# Designing a minibinder for a cactus DUF538 protein

The target is a DUF538 domain-containing protein from Cactaceae.

Target sequence: MGILRRSVDYSSIALFFISLLSLSSSLTFSYPHPSTRSINDVGSPDIHDILPMYNIPKGLVPNAVKSYSFASRDGSFTVEMEHTCYVKFADDQLVYYDKIIKGKLSYGKVSEVSGIQAKRFLWVPVTGLDVDSDAGMVAFHVGPFTQKVPAQQFQTIPTCIKNRDFSLELKSFWANY

Starting binder: MILSFQEQNEAFLEYIAKQLEKNGKKQPKEDLEEMAEEVKKYIPFYEKRGDKVIVEKLKQVLELLEKALQ

Predicted structure:
């Protein structure tokens, strides 16, 4: 009985991450909507409409963003999620998004990322990405690894995994024994 | 349980070490070599980040992998 039955695909699994776009300072000036409490955000564009403007596929960020900010001086961003979020991408690649995600954004590039983990042999920090537009690929930086994945895989905005028996959904190749 | 990712990785590496002690020599050599190559890449990454406990456990796993490959 092999210990490594599912580990064969470690290096070939698509690596994905958040690039995060935000418009700095404009998020600090918002107008509450007193008559409808479920619609209190004003003045913030949908982050999924911003990502393609920086050549970042919109499907790298799930549909659970609460708010974000972006400092244009150095490209620093912060994203606040509605809640923590697990996404299962192609080839059963599991990625975790924390409530607070930070990094630096420039055209086609995200760096110094915090708040995102990808499951390989271990849970490994996602540190950044670079888009290779000529090749149609995204190069993800996951711990010590760099993995190119076709950008086309990230055209759909993902949904967070339902919170039922989450421990069974987070198994490693050895946790099934 | 509310294990952090660091705690989950530590527990997983302890589990792998136990499996290698019990069953390492029964595993296909290709699988052991593949795991050893991946572990070798993790060690400098976590060393640079200052994650001393994870590094210690990764080195233990690598030693057991190398013994299983002998």
């Amino acid at each position: 009985m092999g210990i490594l039955r599912r580990s064969v695909d470690y290096s070939s699994i698509a690596l994905f991450f958040i690039s995060l776009l935000s418009l700095s300072s404009s998020l600090t000036f918002s107008y509450p909507h007193p008559s409808t409490r479920s619609i209190n955000d004003v003045g913030s564009p949908d982050i999924h409409d911003i990502l393609p403007m920086y050549n970042i596929p919109k499907g790298l960020v799930p549909n659970a963003v609460k708010s974000y900010s972006f400092a244009s001086r150095d490209g620093s961003f912060t994203v606040e999620m509605e809640h923590t979020c697990y996404v299962k991408f192609a080839d059963d690649q599991l990625v975790y998004y924390d409530k607070i995600i930070k990094g630096k954004l420039s055209y086609g590039k995200v760096s110094e990322v915090s708040g995102i983990q990808a499951k390989r042999f271990l849970w490994v920090p996602v540190t950044g990405l670079d888009v290779d537009s000529d090749a149609g690929m995204v190069a993800f930086h996951v711990g010590p690894f760099t993995q190119k994945v076709p950008a086309q895989q990230f055209q759909t905005i993902p949904t967070c995994i339902k919170n039922r028996d989450f421990s069974l959904e987070l198994k490693s190749f050895w946790a099934n024994y | 349980m509310i294990l952090s990712f660091q705690e989950q990785n530590e527990a997983f590496l302890e589990y792998i070490a136990k499996q290698l002690e019990k069953n390492g020599k029964k595993q296909p050599k290709e699988d052991l070599e593949e795991m050893a190559e991946e572990v070798k890449k993790y060690i400098p990454f976590y060393e640079k980040r200052g994650d001393k406990v994870i590094v210690e456990k990764l080195k233990q796993v690598l030693e057991l992998l190398e013994k299983a490959l002998q």

All structures and binding outcomes here are computed, and none has been measured.

## Around the target's Trp123 and Phe121

What happens with isoleucine in place of the binder's Asn9 and tryptophan in place of its Arg49? Asn9, in helix 1, touches the target's Leu122 and hydrogen-bonds to its Trp123 backbone, while Arg49, in helix 2, grazes target Pro125.

Prediction: The mutant ranks far worse. Trp49 rests on Pro125, but Ile9 cannot make the backbone bond, and binder Gln8 also leaves Trp123. Losing these polar anchors probably hurts.

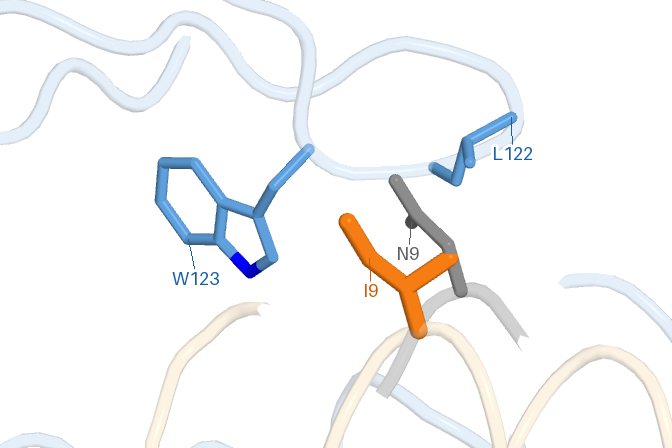
Isoleucine in place of Asn9 near target Leu122 and Trp123, with the old side chain gray, the new one orange and target residues blue. Dashes in these pictures mark polar contacts in a single prediction; the text counts only contacts that most of the models share.

How about leucine in place of Phe12 and valine in place of Glu38? Phe12 touches target Phe121, Leu122 and Phe173, and Glu38 forms a salt bridge with target Arg120.

Prediction: The modelled interaction gets weaker. The binder shifts, Leu12 keeps only Phe121, and uncharged Val38 loses the bridge. Either substitution could be responsible.

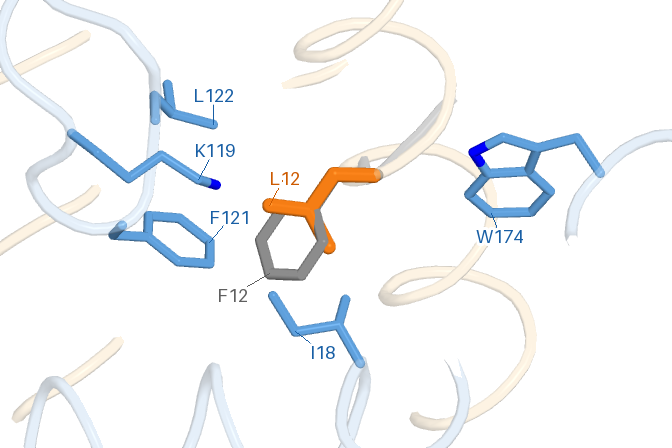
Leucine in place of Phe12 near target Phe121 and Leu122, with the binders superimposed.

Suppose we try tyrosine in place of Gln27, a loop residue with no stable target contact, and aspartate in place of Glu38, the partner of target Arg120?

Prediction: The calculation disfavors this pair. Tyr27 finds no partner, and the shorter Asp38 loses the bridge. The binder moves, pulling its Ile16 and Met35 off target Trp174, which may explain the cost.

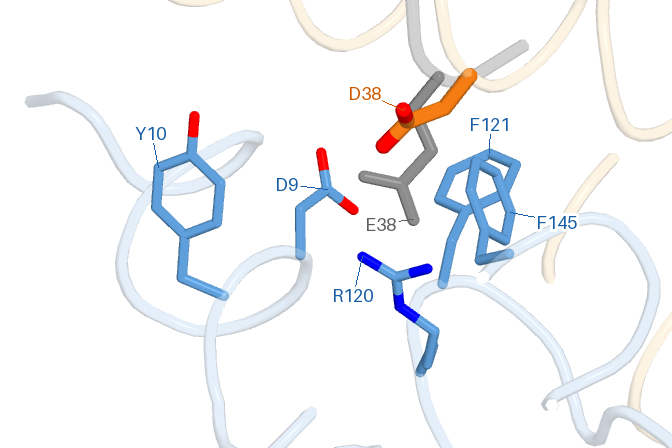
Aspartate in place of Glu38 near target Arg120 and Phe145.

What of valine in place of Gln19, which lies against target Trp174, with arginine in place of Leu58, a helix 3 residue brushing target Leu122?

Prediction: The effect is strongly negative, and no reliable binding arrangement emerges. Arginine might disturb packing between the binder's helices, but that is conjecture.

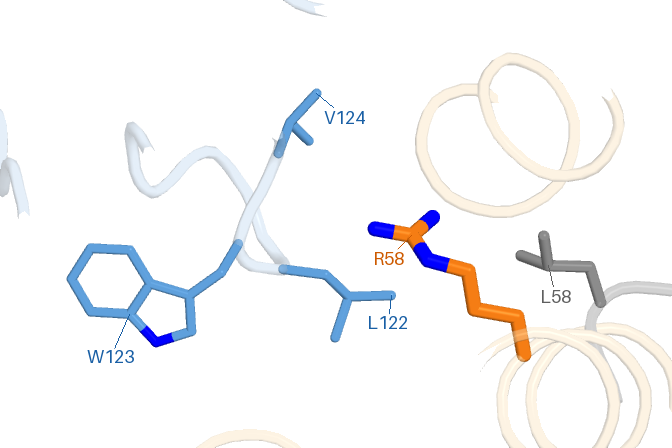
Arginine in place of Leu58, with target Leu122, Trp123 and Val124.

## The start of helix 1 and the face of helix 2

Does anything change with histidine in place of Phe5 and asparagine in place of Asp31? Phe5 sits among target Tyr86, Tyr96, Gln117 and Trp123, and Asp31 touches target Leu4.

Prediction: The calculation favors this mutant, which becomes the running best. His5 keeps those neighbors and adds hydrogen bonds to Tyr86 and Gln117, while Asn31 has no lasting contact. A polar ring plausibly suits this partly polar pocket, though its effect is not isolated.

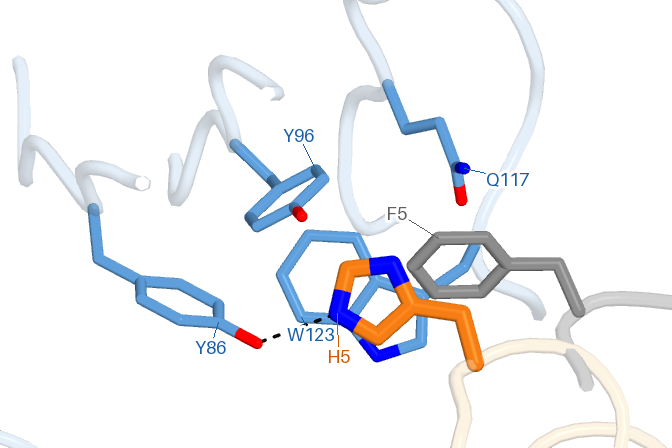
Histidine in place of Phe5 among target Tyr86, Tyr96, Gln117 and Trp123.

Next, what about proline in place of Ala11, which makes no steady target contact, and leucine in place of Lys41, which lies on target Pro144 and Phe145?

Prediction: It ranks worse. The binder docks differently, with Leu41 on target Trp174. Pro11 remains out of contact but may distort helix 1.

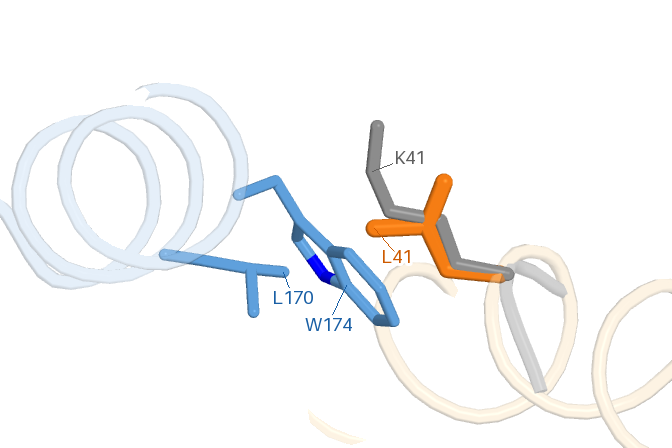
Leucine in place of Lys41 near target Leu170 and Trp174, with the binders superimposed.

What follows from glutamate in place of Gln8 and aspartate in place of Glu38? Gln8 hydrogen-bonds to target Trp123, and Glu38 pairs with target Arg120.

Prediction: The modelled interaction gets stronger, and both substitutions join the running best. Glu8 keeps its bond and adds a salt bridge to target Arg164. The binder shifts, and Asp38 and Asn31 hydrogen-bond to target Tyr177. Since Asp38 earlier appeared in a disfavored mutant, its value may depend on context.

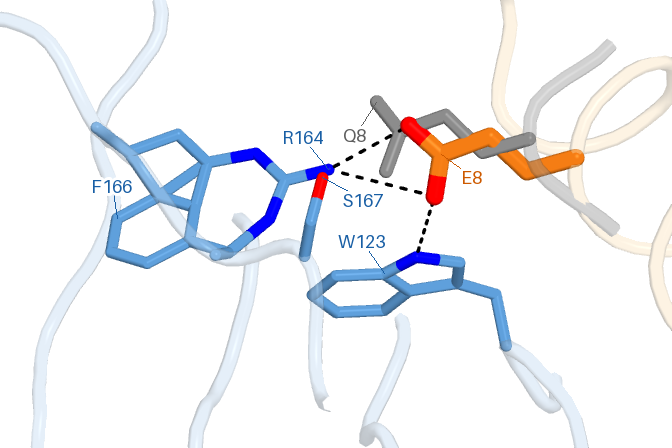
Glutamate in place of Gln8 near target Trp123 and Arg164.

What if we put phenylalanine in place of His5, glutamine in place of Glu8, methionine in place of Gln27 and aspartate in place of Asn31? On the target, His5 bonds to Tyr86 and Gln117, Glu8 to Trp123 and Arg164, and Asn31 to the Tyr177 backbone, while Gln27 now touches Trp174.

Prediction: This mutant is heavily disfavored. Met27 and Asp31 both reach Tyr177, but the binder shifts and loses the histidine's bonds and the Arg164 bridge, which likely matter together.

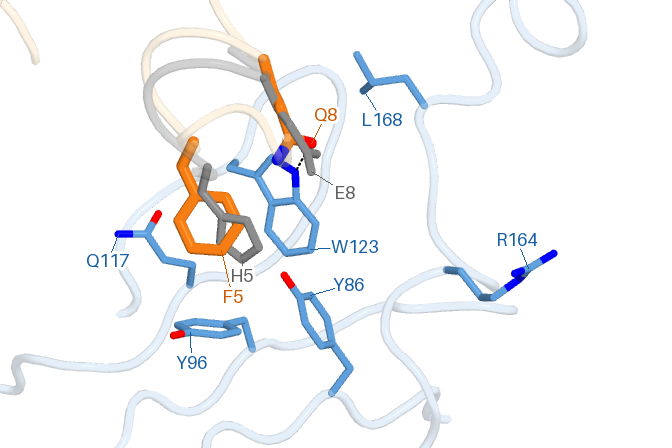
Phenylalanine in place of His5 and glutamine in place of Glu8 near target Tyr86, Gln117, Trp123 and Arg164.

## The target's Leu122, Phe145 and Trp174

How does the binder fare with threonine in place of Asn9, glutamate in place of Leu13, methionine in place of Leu32 and glutamate in place of Lys41? On the target, Asn9 bonds to the Trp123 backbone, Leu13 covers Phe121 and Leu122, Leu32 skims Trp174, and Lys41 meets Pro144 and Phe145.

Prediction: It ranks much worse. Glu41 keeps its neighbors in a shifted arrangement, but Thr9 loses the bond, Glu13 hardly reaches Leu122, and Met32 loses contact. The missing bond and a charge beside nonpolar surface are likely culprits.

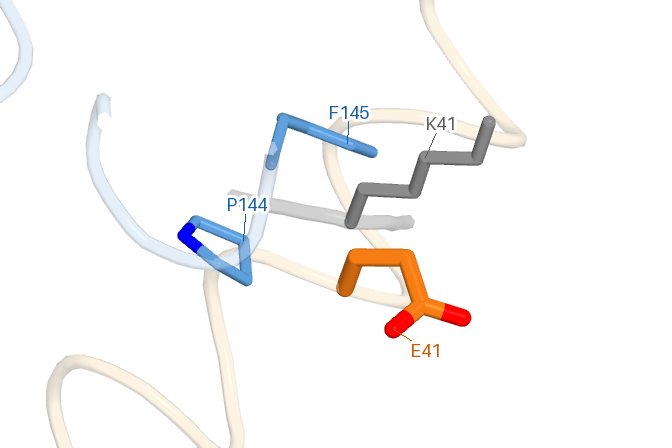
Glutamate in place of Lys41 near target Pro144 and Phe145.

What comes of threonine in place of Phe12, glutamate in place of Tyr15, phenylalanine in place of Gln27 and phenylalanine in place of Met35? Phe12 and Tyr15 touch target Leu170, Gln27 touches Trp174, and Phe12 and Met35 share Phe121 and Phe173.

Prediction: The effect is positive, and this becomes the running best. Thr12 touches only Leu122, and Glu15 leaves the interface. Phe27 meets Trp174, while Phe35 sits among Phe121, Phe173, Trp174 and Tyr177. Binder Gln19 and Asn31 gain hydrogen bonds to Trp174. A better fit around this aromatic cluster is plausible, but no single substitution earns the credit.

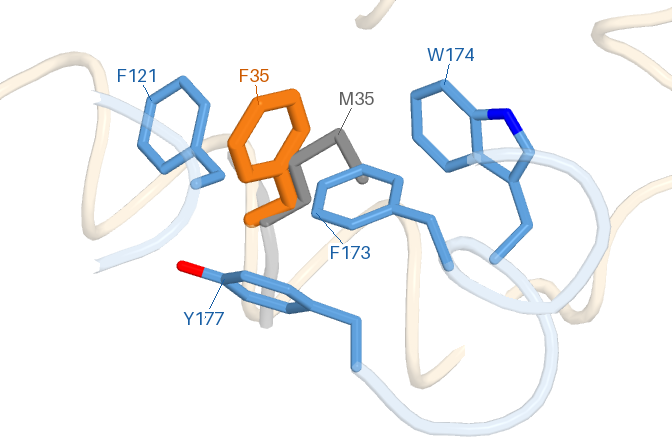
Phenylalanine in place of Met35 among target Phe121, Phe173, Trp174 and Tyr177.

What about arginine in place of Leu20, isoleucine in place of Glu34, tyrosine in place of Lys41 and phenylalanine in place of Tyr42? Leu20 touches target Trp174, Glu34 touches Tyr177, and the other two lie on Pro144 and Phe145.

Prediction: The calculation strongly disfavors this mutant and cannot place it confidently, so contacts offer no explanation.

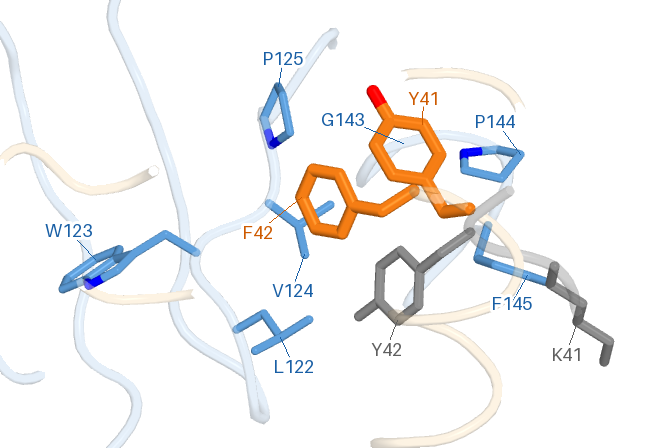
Tyrosine in place of Lys41 and phenylalanine in place of Tyr42, with target Val124, Pro144 and Phe145.

Where does phenylalanine in place of Asn9, with valine in place of Tyr42, lead? Asn9 holds the target's Trp123 backbone, and Tyr42 spans its Phe121, Val124, Pro144 and Phe145.

Prediction: The modelled interaction gets much weaker. The binder shifts, both Phe9 and Glu8 lack bonds to Trp123, and the small Val42 misses Phe121 and Val124. Again, nonpolar contact seems a poor substitute for the asparagine's bond.

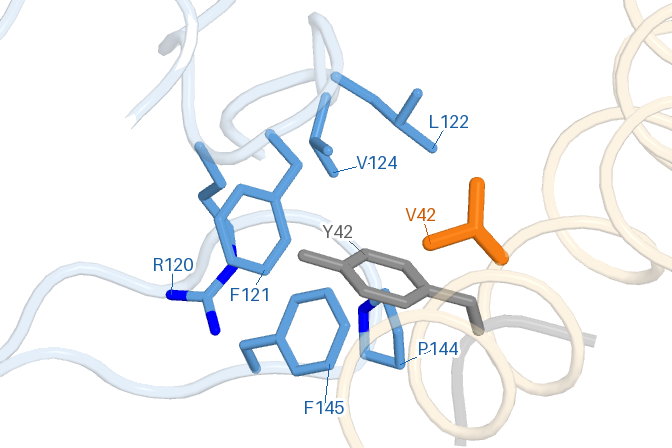
Valine in place of Tyr42 near target Phe121, Val124, Pro144 and Phe145.

## The Tyr86 pocket and the aromatic cluster

What results from phenylalanine in place of His5, which bonds to target Tyr86 and Gln117, and arginine in place of Leu13, which rests on target Leu122?

Prediction: The ranking is far worse. Phe5 retains only Gln117 and Trp123 as neighbors, Arg13 scarcely meets Leu122, and the hydrogen bonds to target Trp174 vanish. A charge at position 13 may again contribute.

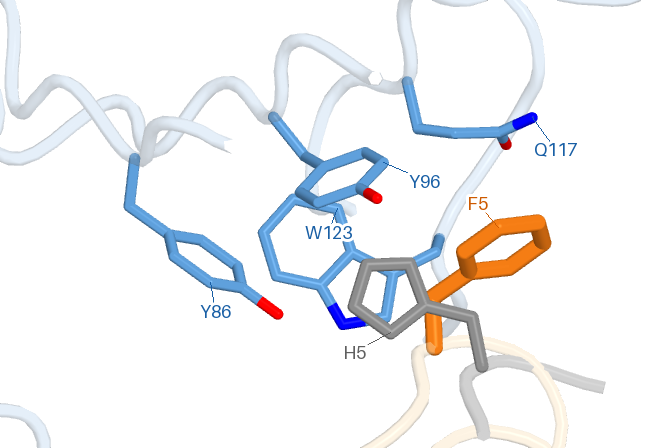
Phenylalanine in place of His5 near target Tyr86, Tyr96, Gln117 and Trp123.

And leucine in place of that same His5, with tryptophan in place of Asp38, which touches target Phe145 and bonds to Tyr177?

Prediction: The ranking is about unchanged, and the running best stays. Both positions lose their hydrogen bonds, but Leu5 touches target Tyr96, Gln117 and Trp123, and Trp38 covers Phe145 and Tyr177. Nonpolar packing may compensate, so the histidine's bonds appear replaceable.

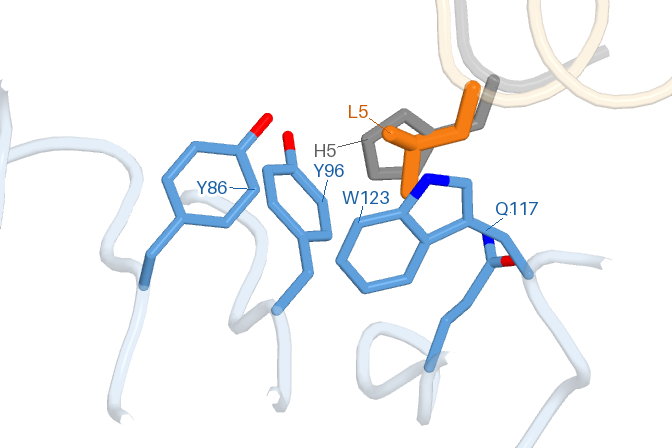
Leucine in place of His5 near target Tyr86, Tyr96, Gln117 and Trp123.

What happens with glutamine in place of Ile16, phenylalanine in place of Tyr46, threonine in place of Val55 and isoleucine in place of Leu65? Ile16 touches target Phe121, Phe173 and Trp174, and Tyr46 touches Pro125. In helix 3, Val55 has no stable contact and Leu65 grazes Trp174.

Prediction: The effect is negative. The binder shifts, Phe46 moves to target Leu122 and Val124, and neither helix 3 substitution makes contact. Gln16 keeps only Phe121, suggesting that a polar side chain suits the cluster poorly.

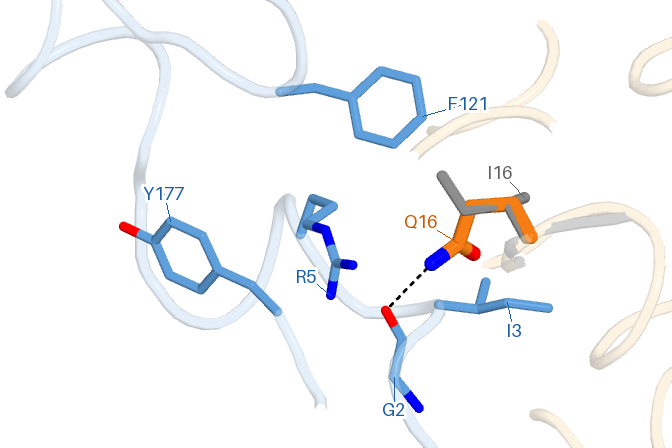
Glutamine in place of Ile16 near target Phe121 and Tyr177, with the binders superimposed.

How about leucine in place of Phe27, serine in place of Asn31, glutamine in place of Glu34 and methionine in place of Phe35? All four border target Trp174 or Tyr177, with Asn31 bonded to the Trp174 backbone.

Prediction: The modelled interaction is essentially level, and nothing is carried forward. Packing partners are preserved, and Ser31 bonds to the Tyr177 backbone instead. Aromatic rings seem optional at positions 27 and 35.

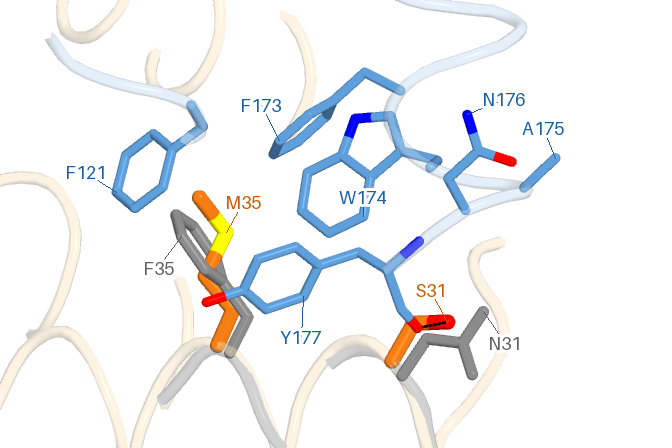
Methionine in place of Phe35 and serine in place of Asn31 near target Phe173, Trp174 and Tyr177.

What of aspartate in place of Glu8, histidine in place of Phe27, arginine in place of Phe35 and tryptophan in place of Tyr42? On the target, Glu8 bonds to Trp123, Phe27 touches Trp174, Phe35 fills the aromatic cluster, and Tyr42 spans Phe121, Val124, Pro144 and Phe145.

Prediction: The mutant ranks worse. Asp8 adds a salt bridge to target Lys119, and His27 and Trp42 keep their partners. Arg35 bonds to the Phe173 backbone but loses Phe121 and Tyr177, so charge within the cluster may be the problem.

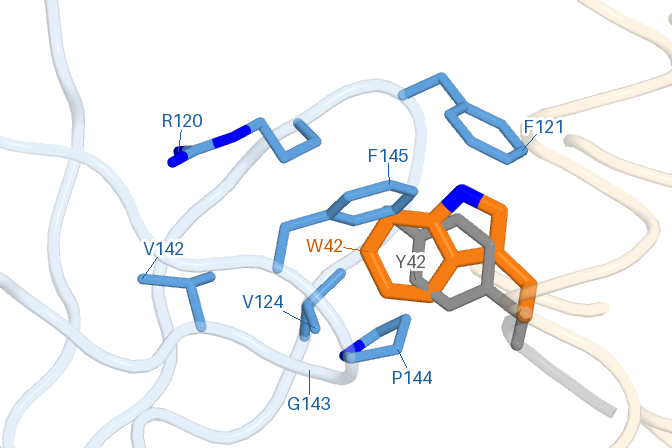
Tryptophan in place of Tyr42 near target Phe121, Val124, Pro144 and Phe145.

## What the target wants

The best design is the mutant that introduced Thr12, Glu15, Phe27 and Phe35, carrying His5, Glu8, Asn31 and Asp38 from earlier. It ranks far better than the start, and its interface is predicted with confidence.

Final binder: MILSHQEENEATLEEIAKQLEKNGKKFPKENLEEFAEDVKKYIPFYEKRGDKVIVEKLKQVLELLEKALQ

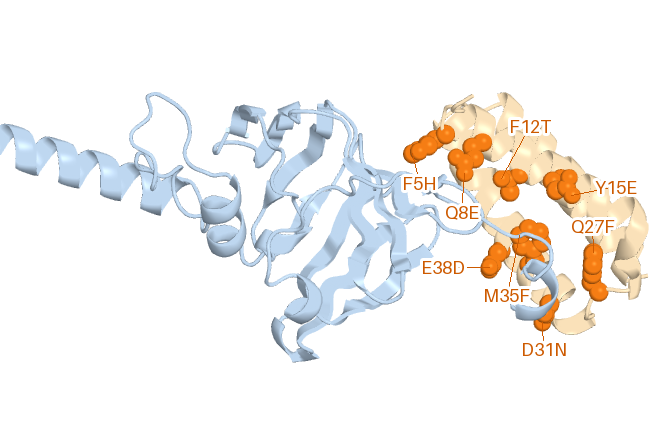
The final complex, with the target pale blue, the binder pale orange and side chains that differ from the start as orange spheres.

Although substitutions were always tested in groups, the predictions favor polar anchors early in helix 1: Asn9 on the target's Trp123 backbone, Glu8 bonding to the same residue, and His5 in the Tyr86 pocket, where leucine is tolerated alongside Trp38.

They also favor nonpolar side chains at binder positions 13, 16, 27 and 35, against target Leu122 and the cluster of Phe121, Phe173, Trp174 and Tyr177. Binder Gln19, Asn31 and Asp38 supply hydrogen bonds around its rim, while Lys41, Tyr42 and Phe45 cover the target's Pro144 region.

The predictions argue against replacing Asn9, placing charge at positions 13 or 35, making position 16 polar, shrinking Tyr42, or putting proline in helix 1.